Researcher: A phenylalanine ends the chain of our target, the enterobacterial lipid A acyltransferase PagP, and two helices of a 94-residue minibinder gather around it.

The target sequence is: MITSCKPWQEPEHYDLYVPAITWHARFAYDKEKTDGYNERPWGAGFGVSRWDDKGNWHGLYLMAFKDSFNKWEPIGGYGWEKTWRPLADDNFHLGLGYTLGVTARDNWNYIPIPVILPLASIGYGPATFQMTYIPGTYNNGNVYFAWARFQF

The starting binder is: GGGGGSSSEESLKKMKIATVAAFTAIIMAAPEKTMMVIKYYQEFRKLFKKKDIKKGKKLMKKVEKILEKLKDKADDDAAKLIAAAIKLIKEALN

Here is the predicted structure of the unmutated complex.
């Protein structure tokens, strides 16, 4: 078979990630813990991405934000979404997929911990609103986290 | 699409990388400036589509000044990120 085309040789997209919403599921937390948490995750991220020949999204990202204890929590990884364009307007897109990443937390002395999280997104042209759900136990996790992603 | 020299495409790539790094640093140091960042993003996107290196560099100089002012008030972690973004801008302006 002859290799005649390298789609990944075309210009990569560069992306800016802007955290938008963090929501701690109240049914899984003692009130004292949620009263003390900061639910405005100051942070940002960046990445590279591409749309493959099936129209699906692939991204590499690095993000950092201040956690509930005012410590930096970095996360980096690979994301993949199957993408649908259900309207005649090719700009409107929906995605579902997963991210495979590594995060480091103060609770673990910044030892890298692998994570697998679901992804969902809705977007128009270069602007995408993307979210994940972080599962957990009582008083730990069960967080919906969403961000805006801007493609260059 | 017409071809340019590889040095012109390399300049555009450096400007894109520097712009993303700069916007990341601004938002992390001053999240209240996010709407300003989105407006600058829209301008850069138009300039990058046109491959307008000269106007892109002019806009990057404005962003560099914003970063310099933010660095004076940033905590140690944000200041390091801002310094890295400024370095990337200077390389792209070269």
């Amino acid at each position: 078979m002859i290799t005649s085309c390298k789609p990944w040789q075309e210009p990569e997209h560069y992306d800016l990630y802007v955290p938008a919403i963090t929501w701690h599921a109240r049914f899984a937390y003692d009130k004292e813990k949620t009263d003390g948490y900061n639910e405005r995750p100051w942070g940002a991220g960046f990445g590279v991405s591409r749309w493959d020949d099936k129209g699906n999204w692939h991204g590499l990202y690095l993000m950092a934000f201040k956690d509930s204890f005012n410590k930096w929590e970095p996360i980096g990884g690979y994301g993949w979404e199957k993408t649908w364009r259900p309207l005649a307007d090719d700009n409107f897109h929906l995605g579902l997929g997963y991210t495979l990443g590594v995060t480091a937390r103060d609770n673990w002395n910044y030892i890298p911990i692998p994570v697998i999280l679901p992804l969902a997104s809705i977007g128009y042209g270069p602007a995408t609103f993307q979210m994940t759900y972080i599962p957990g136990t009582y008083n730990n996790g069960n967080v919906y986290f969403a961000w805006a992603r801007f493609q260059f | 699409g017409g071809g340019g020299g590889s040095s012109s495409e390399e300049s555009l790539k450096k400007m894109k990388i520097a712009t993303v790094a700069a916007f990341t640093a601004i938002i992390m140091a001053a999240p209240e400036k996010t709407m300003m960042v989105i407006k600058y993003y829209q301008e850069f996107r138009k300039l990058f589509k046109k491959k307008d290196i000269k106007k892109g560099k002019k806009l990057m100089k404005k962003v560099e000044k914003i970063l310099e002012k933010l660095k004076d008030k940033a905590d140690d972690d944000a200041a390091k990120l801002i310094a890295a973004a400024i370095k990337l801008i200077k390389e792209a302006l070269n």

Modeller: Both structures and outcomes here are computed, so every statement about binding reflects a predicted interface rather than a measurement.

Researcher: The first step is Arg45→Lys, in the binder's second helix, where arginine touches target Pro126. What happens?

Modeller: It is predicted to weaken binding greatly, and the binder can no longer be placed reliably. Lysine keeps the charge, so arginine's reach or flat guanidinium group may matter.

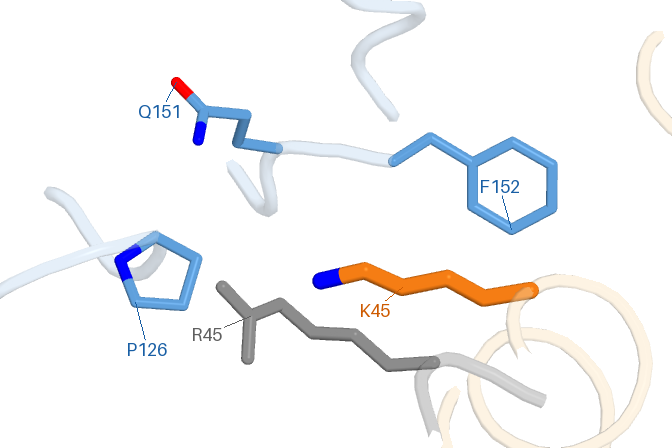
Arg45→Lys is shown with the old side chain gray, the new one orange, and target Pro126, Gln151 and Phe152 blue. Throughout, dashed lines are the polar contacts of just the one model drawn; a bond that most other predictions lack is treated as absent in the text.

Researcher: And Tyr41→Asn? This second-helix tyrosine lies against target Phe150, Gln151 and Phe152, hydrogen-bonding to the Gln151 backbone.

Modeller: That underperforms badly in silico, leaving no dependable bound arrangement. A short amide probably cannot replace the ring's nonpolar surface unaided.

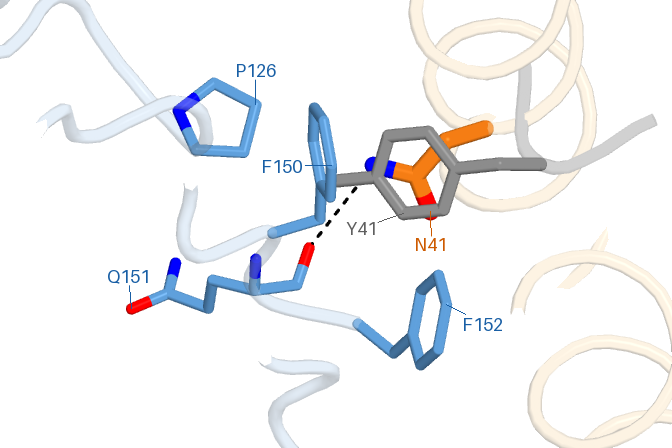
Tyr41→Asn appears with target Phe150, Gln151 and Phe152.

Researcher: What about Thr24→Val, where the first helix rests on target Ala44 and Gly45?

Modeller: It is predicted to strengthen binding and becomes the running best. Valine keeps those contacts, and binder Lys13 now meets target Tyr14. Trading a hydroxyl for a methyl likely suits this flat stretch of strand, which offers no polar side chain.

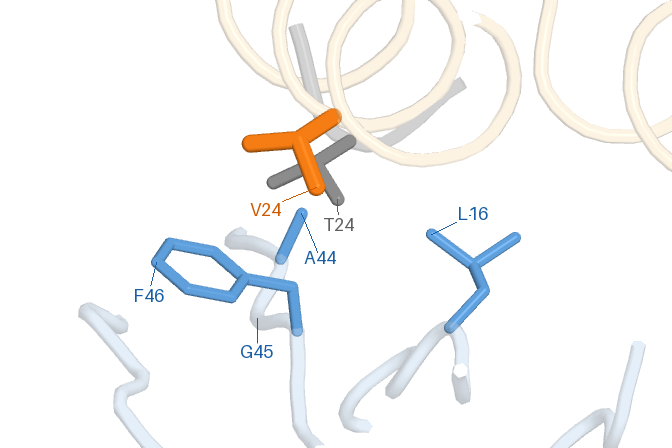
Thr24→Val is shown beside target Ala44 and Gly45.

Researcher: Gln42→Phe changes a second-helix residue with no lasting hold on the target. How does it fare?

Modeller: The mutation is computed to be favorable and is carried forward. The ring also lacks a regular partner, though binder Lys13 gains a salt bridge to target Glu10. Local contacts don't explain the gain.

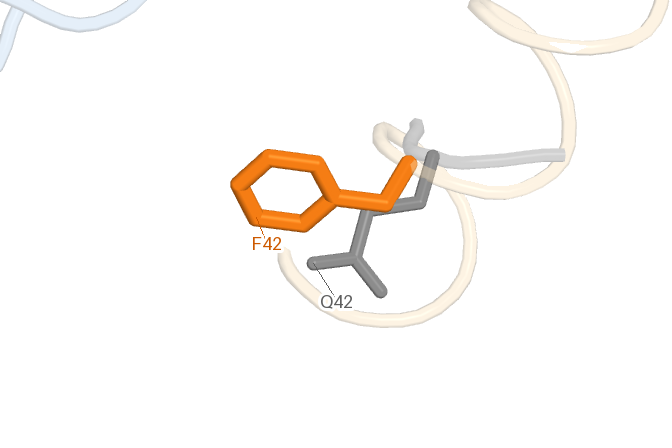
Gln42→Phe is shown with no target residue near enough to draw.

Researcher: Next is Lys16→Asp, in the first helix. The lysine lies along target Tyr14 and Phe152.

Modeller: Binding is predicted to diminish sharply. Aspartate touches only Phe152, while the binder loses its Lys13 salt bridge and its Phe48 contact with target Phe152. Lysine's long, positively charged side chain probably suits aromatic rings better than a short carboxylate does.

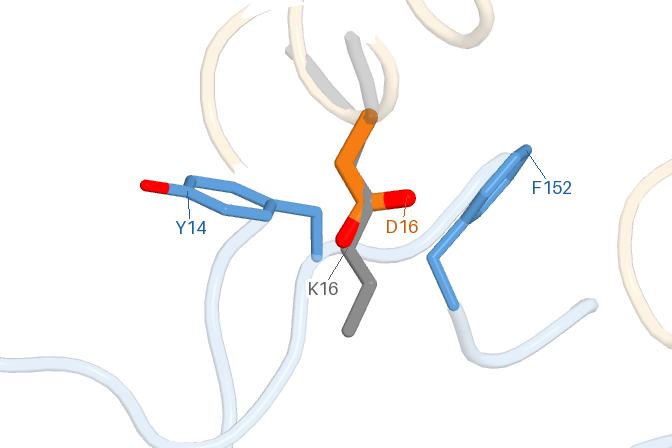
Lys16→Asp appears with target Tyr14 and Phe152.

Researcher: What of Phe23→Arg/Tyr41→Trp/Arg45→Leu? First-helix Phe23 touches target Leu16 and Phe152, the tyrosine covers the target's last residues, and the arginine meets target Pro126.

Modeller: Together they are predicted to be very harmful, and no convincing complex emerges. Putting charge in a greasy patch is a plausible cause, but the effects cannot be separated.

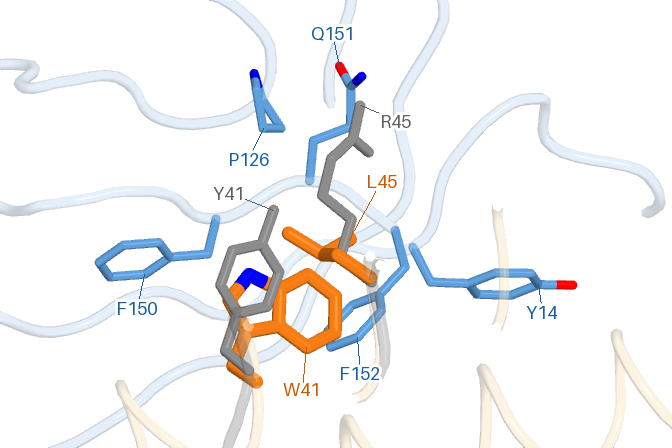
Tyr41→Trp and Arg45→Leu are overlaid on the earlier design's pose, near target Pro126, Phe150 and Phe152.

Researcher: And Met15→Lys/Val24→Ile/Tyr41→Gln? First-helix Met15 has no regular partner, the valine sits on target Ala44 and Gly45, and the tyrosine spans target Phe150 to Phe152.

Modeller: This step is computed to be strongly unfavorable, with the binder's placement uncertain. Losing the tyrosine echoes the asparagine result, though either other mutation could contribute.

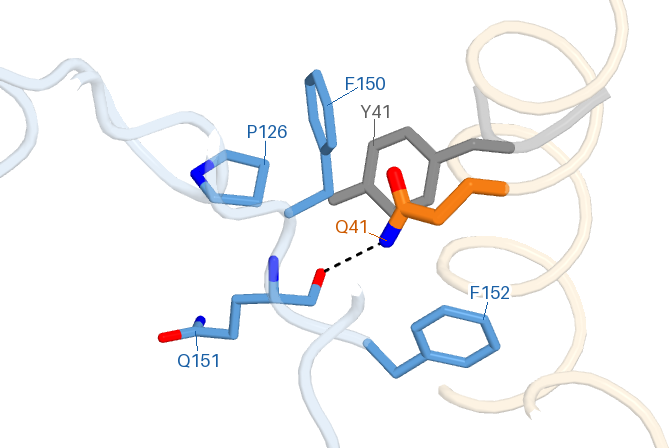
Tyr41→Gln is shown with target Phe150, Gln151 and Phe152.

Researcher: Ile38→Arg replaces a second-helix residue that leans on target Phe150. What follows?

Modeller: It is predicted to weaken binding. Arginine finds no consistent partner, and the binder's Lys13 salt bridge disappears. This spot seems to prefer a nonpolar side chain.

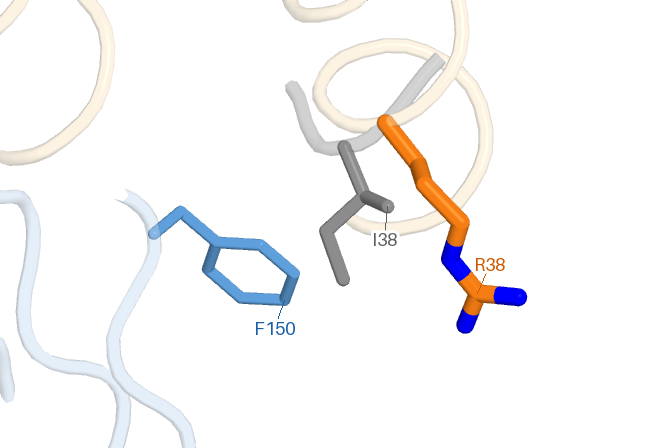
Ile38→Arg appears beside target Phe150.

Researcher: How about Glu32→Leu, in a binder loop, where glutamate makes no persistent target contact?

Modeller: It underperforms the running best in silico. Leucine makes none either, and binder Lys13 again loses its salt bridge. The contacts at the mutated position offer no explanation.

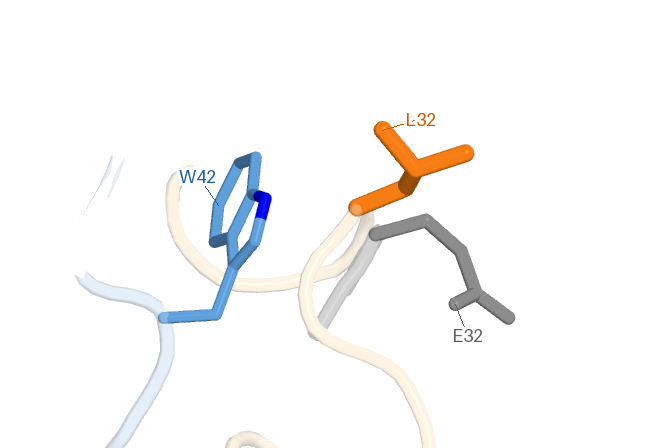
Glu32→Leu is shown with target Trp42.

Researcher: Then Ile27→Phe, where the first helix touches target Ala44?

Modeller: That is predicted to diminish binding greatly. The ring reaches target Leu16 and Val18 as well as Ala44, but binder Lys16 loses target Phe152. The bulk may shift the helix, so touching more residues need not mean fitting better.

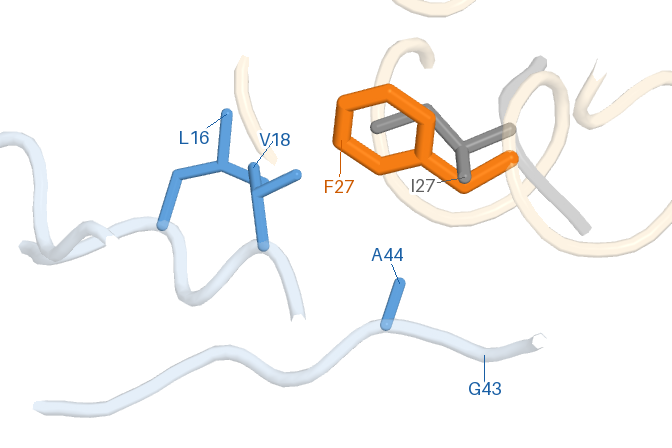
Ile27→Phe appears among target Leu16, Val18 and Ala44.

Researcher: Consider Ile17→Leu/Ile38→Val/Tyr41→Trp. First-helix Ile17 touches target Tyr14, the other isoleucine meets target Phe150, and the tyrosine covers target Phe150 to Phe152.

Modeller: The combination is computed to be unfavorable. Leucine and valine keep the old partners. Tryptophan retains both target phenylalanines and the backbone hydrogen bond, but its packing shifts from target Gln151 to Pro126. Subtle shape mismatches may be responsible, with no single mutation clearly at fault.

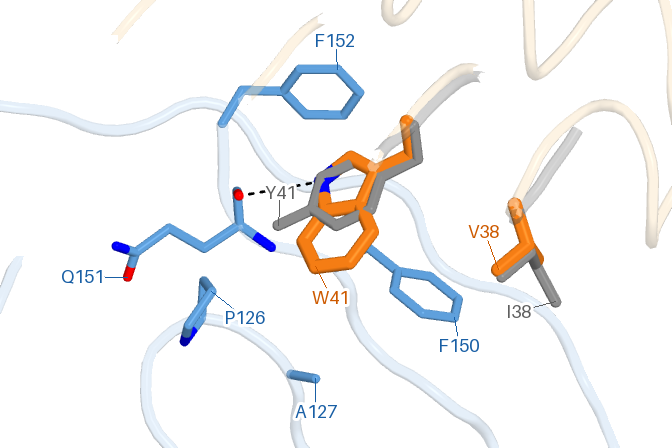
Tyr41→Trp and Ile38→Val are shown with target Pro126, Phe150, Gln151 and Phe152.

Researcher: And Ile38→Phe/Tyr41→Ser/Ile53→Phe? The first two share target Phe150, the tyrosine also engaging Gln151 and Phe152, while third-helix Ile53 has no regular target contact.

Modeller: This is predicted to boost binding, and all three enter the running best. Binder Phe38 reaches target Val18 and Ala148. Serine touches target Phe150 and Phe152 without the backbone hydrogen bond, and binder Phe53 stays unengaged. Binder Val20, Ile27 and Phe42 gain target Asp15, Val18 and Phe150, respectively, although the Lys13 salt bridge goes. Enlarging one side chain while shrinking its neighbour may let the helix settle better, but no mutation can be credited alone.

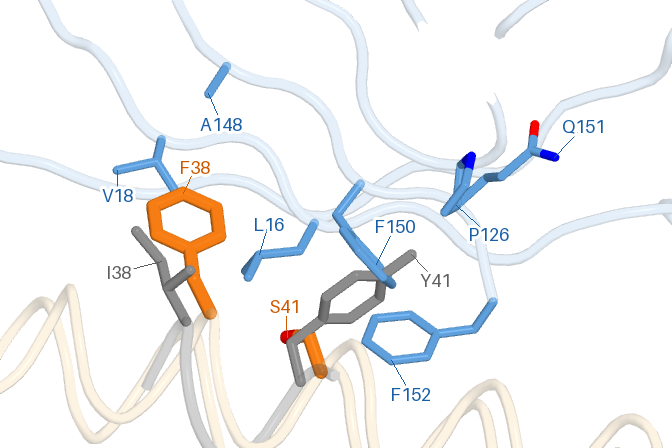
Tyr41→Ser and Ile38→Phe appear with target Val18, Ala148, Phe150 and Phe152.

Researcher: What does Ser41→Val do, with that serine against target Phe150 and Phe152?

Modeller: It underperforms by a wide margin in silico. Valine keeps both partners, but binder Phe38 trades target Ala148 for Phe150, binder Phe44 loses target Phe152, and binder Arg45 loses target Phe150. A branched side chain may crowd the rearranged interface.

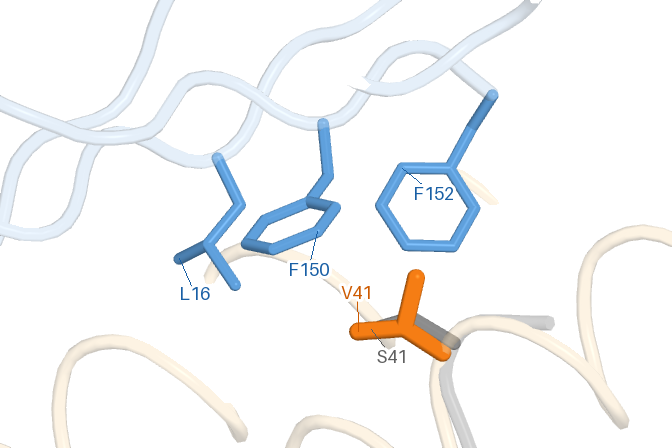
Ser41→Val is shown near target Leu16, Phe150 and Phe152.

Researcher: Next, Val24→Tyr/Phe38→Val/Arg45→Tyr. On the target, the valine touches Ala44 and Gly45, the phenylalanine Val18 and Ala148, and the arginine Pro126 and Phe150, with a hydrogen bond to the Gln151 backbone.

Modeller: These are predicted to weaken binding severely. Binder Tyr24 adds target Phe46, binder Val38 touches only target Phe150, and binder Tyr45 keeps only target Pro126. The lost reach and hydrogen bond could both matter, though their shares are unknown.

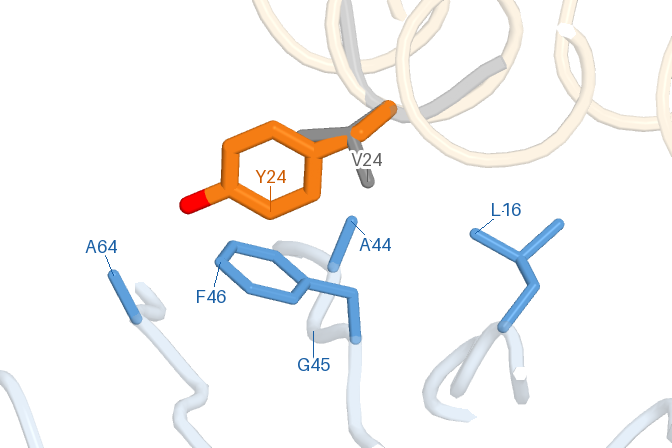
Val24→Tyr appears with target Ala44, Gly45 and Phe46.

Researcher: And Thr19→Val, where the first helix meets target Phe152?

Modeller: It is predicted to be harmless but brings no clear gain, so threonine stays. Valine keeps the contact, suggesting that shape matters more here than the hydroxyl.

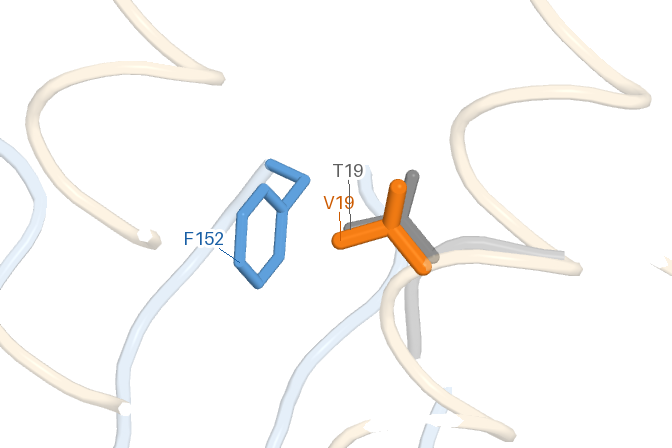
Thr19→Val is shown beside target Phe152.

Researcher: Which design is best overall?

Modeller: The one carrying Thr24→Val/Ile38→Phe/Tyr41→Ser/Gln42→Phe/Ile53→Phe. It far outperforms the start in silico, and its interface is predicted with confidence.

Its sequence is: GGGGGSSSEESLKKMKIATVAAFVAIIMAAPEKTMMVFKYSFEFRKLFKKKDFKKGKKLMKKVEKILEKLKDKADDDAAKLIAAAIKLIKEALN

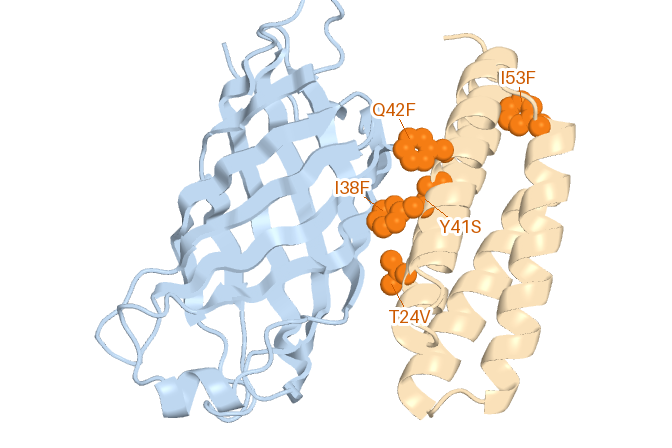
The final complex shows the target pale blue and the binder pale orange, with side chains changed from the start as orange spheres.

Researcher: So what does this target want from a binder?

Modeller: The predictions favor a closely fitted, mostly nonpolar face across its strands. On the binder's first helix, that means long Lys16 against target Tyr14 and Phe152, aromatic Phe23 by target Leu16, compact Val24 over target Ala44 and Gly45, and isoleucine at 27. On the second, they favor Arg45 reaching the target backbone, and phenylalanines at 38 and 42 around a small Ser41, an arrangement supported only in combination.

They disfavor aspartate at binder position 16, phenylalanine at 27, arginine at 38, lysine at 45 and leucine at loop position 32. Position 41 seems to depend on its neighbours: avoid asparagine in place of tyrosine, and valine in place of serine once phenylalanine occupies 38.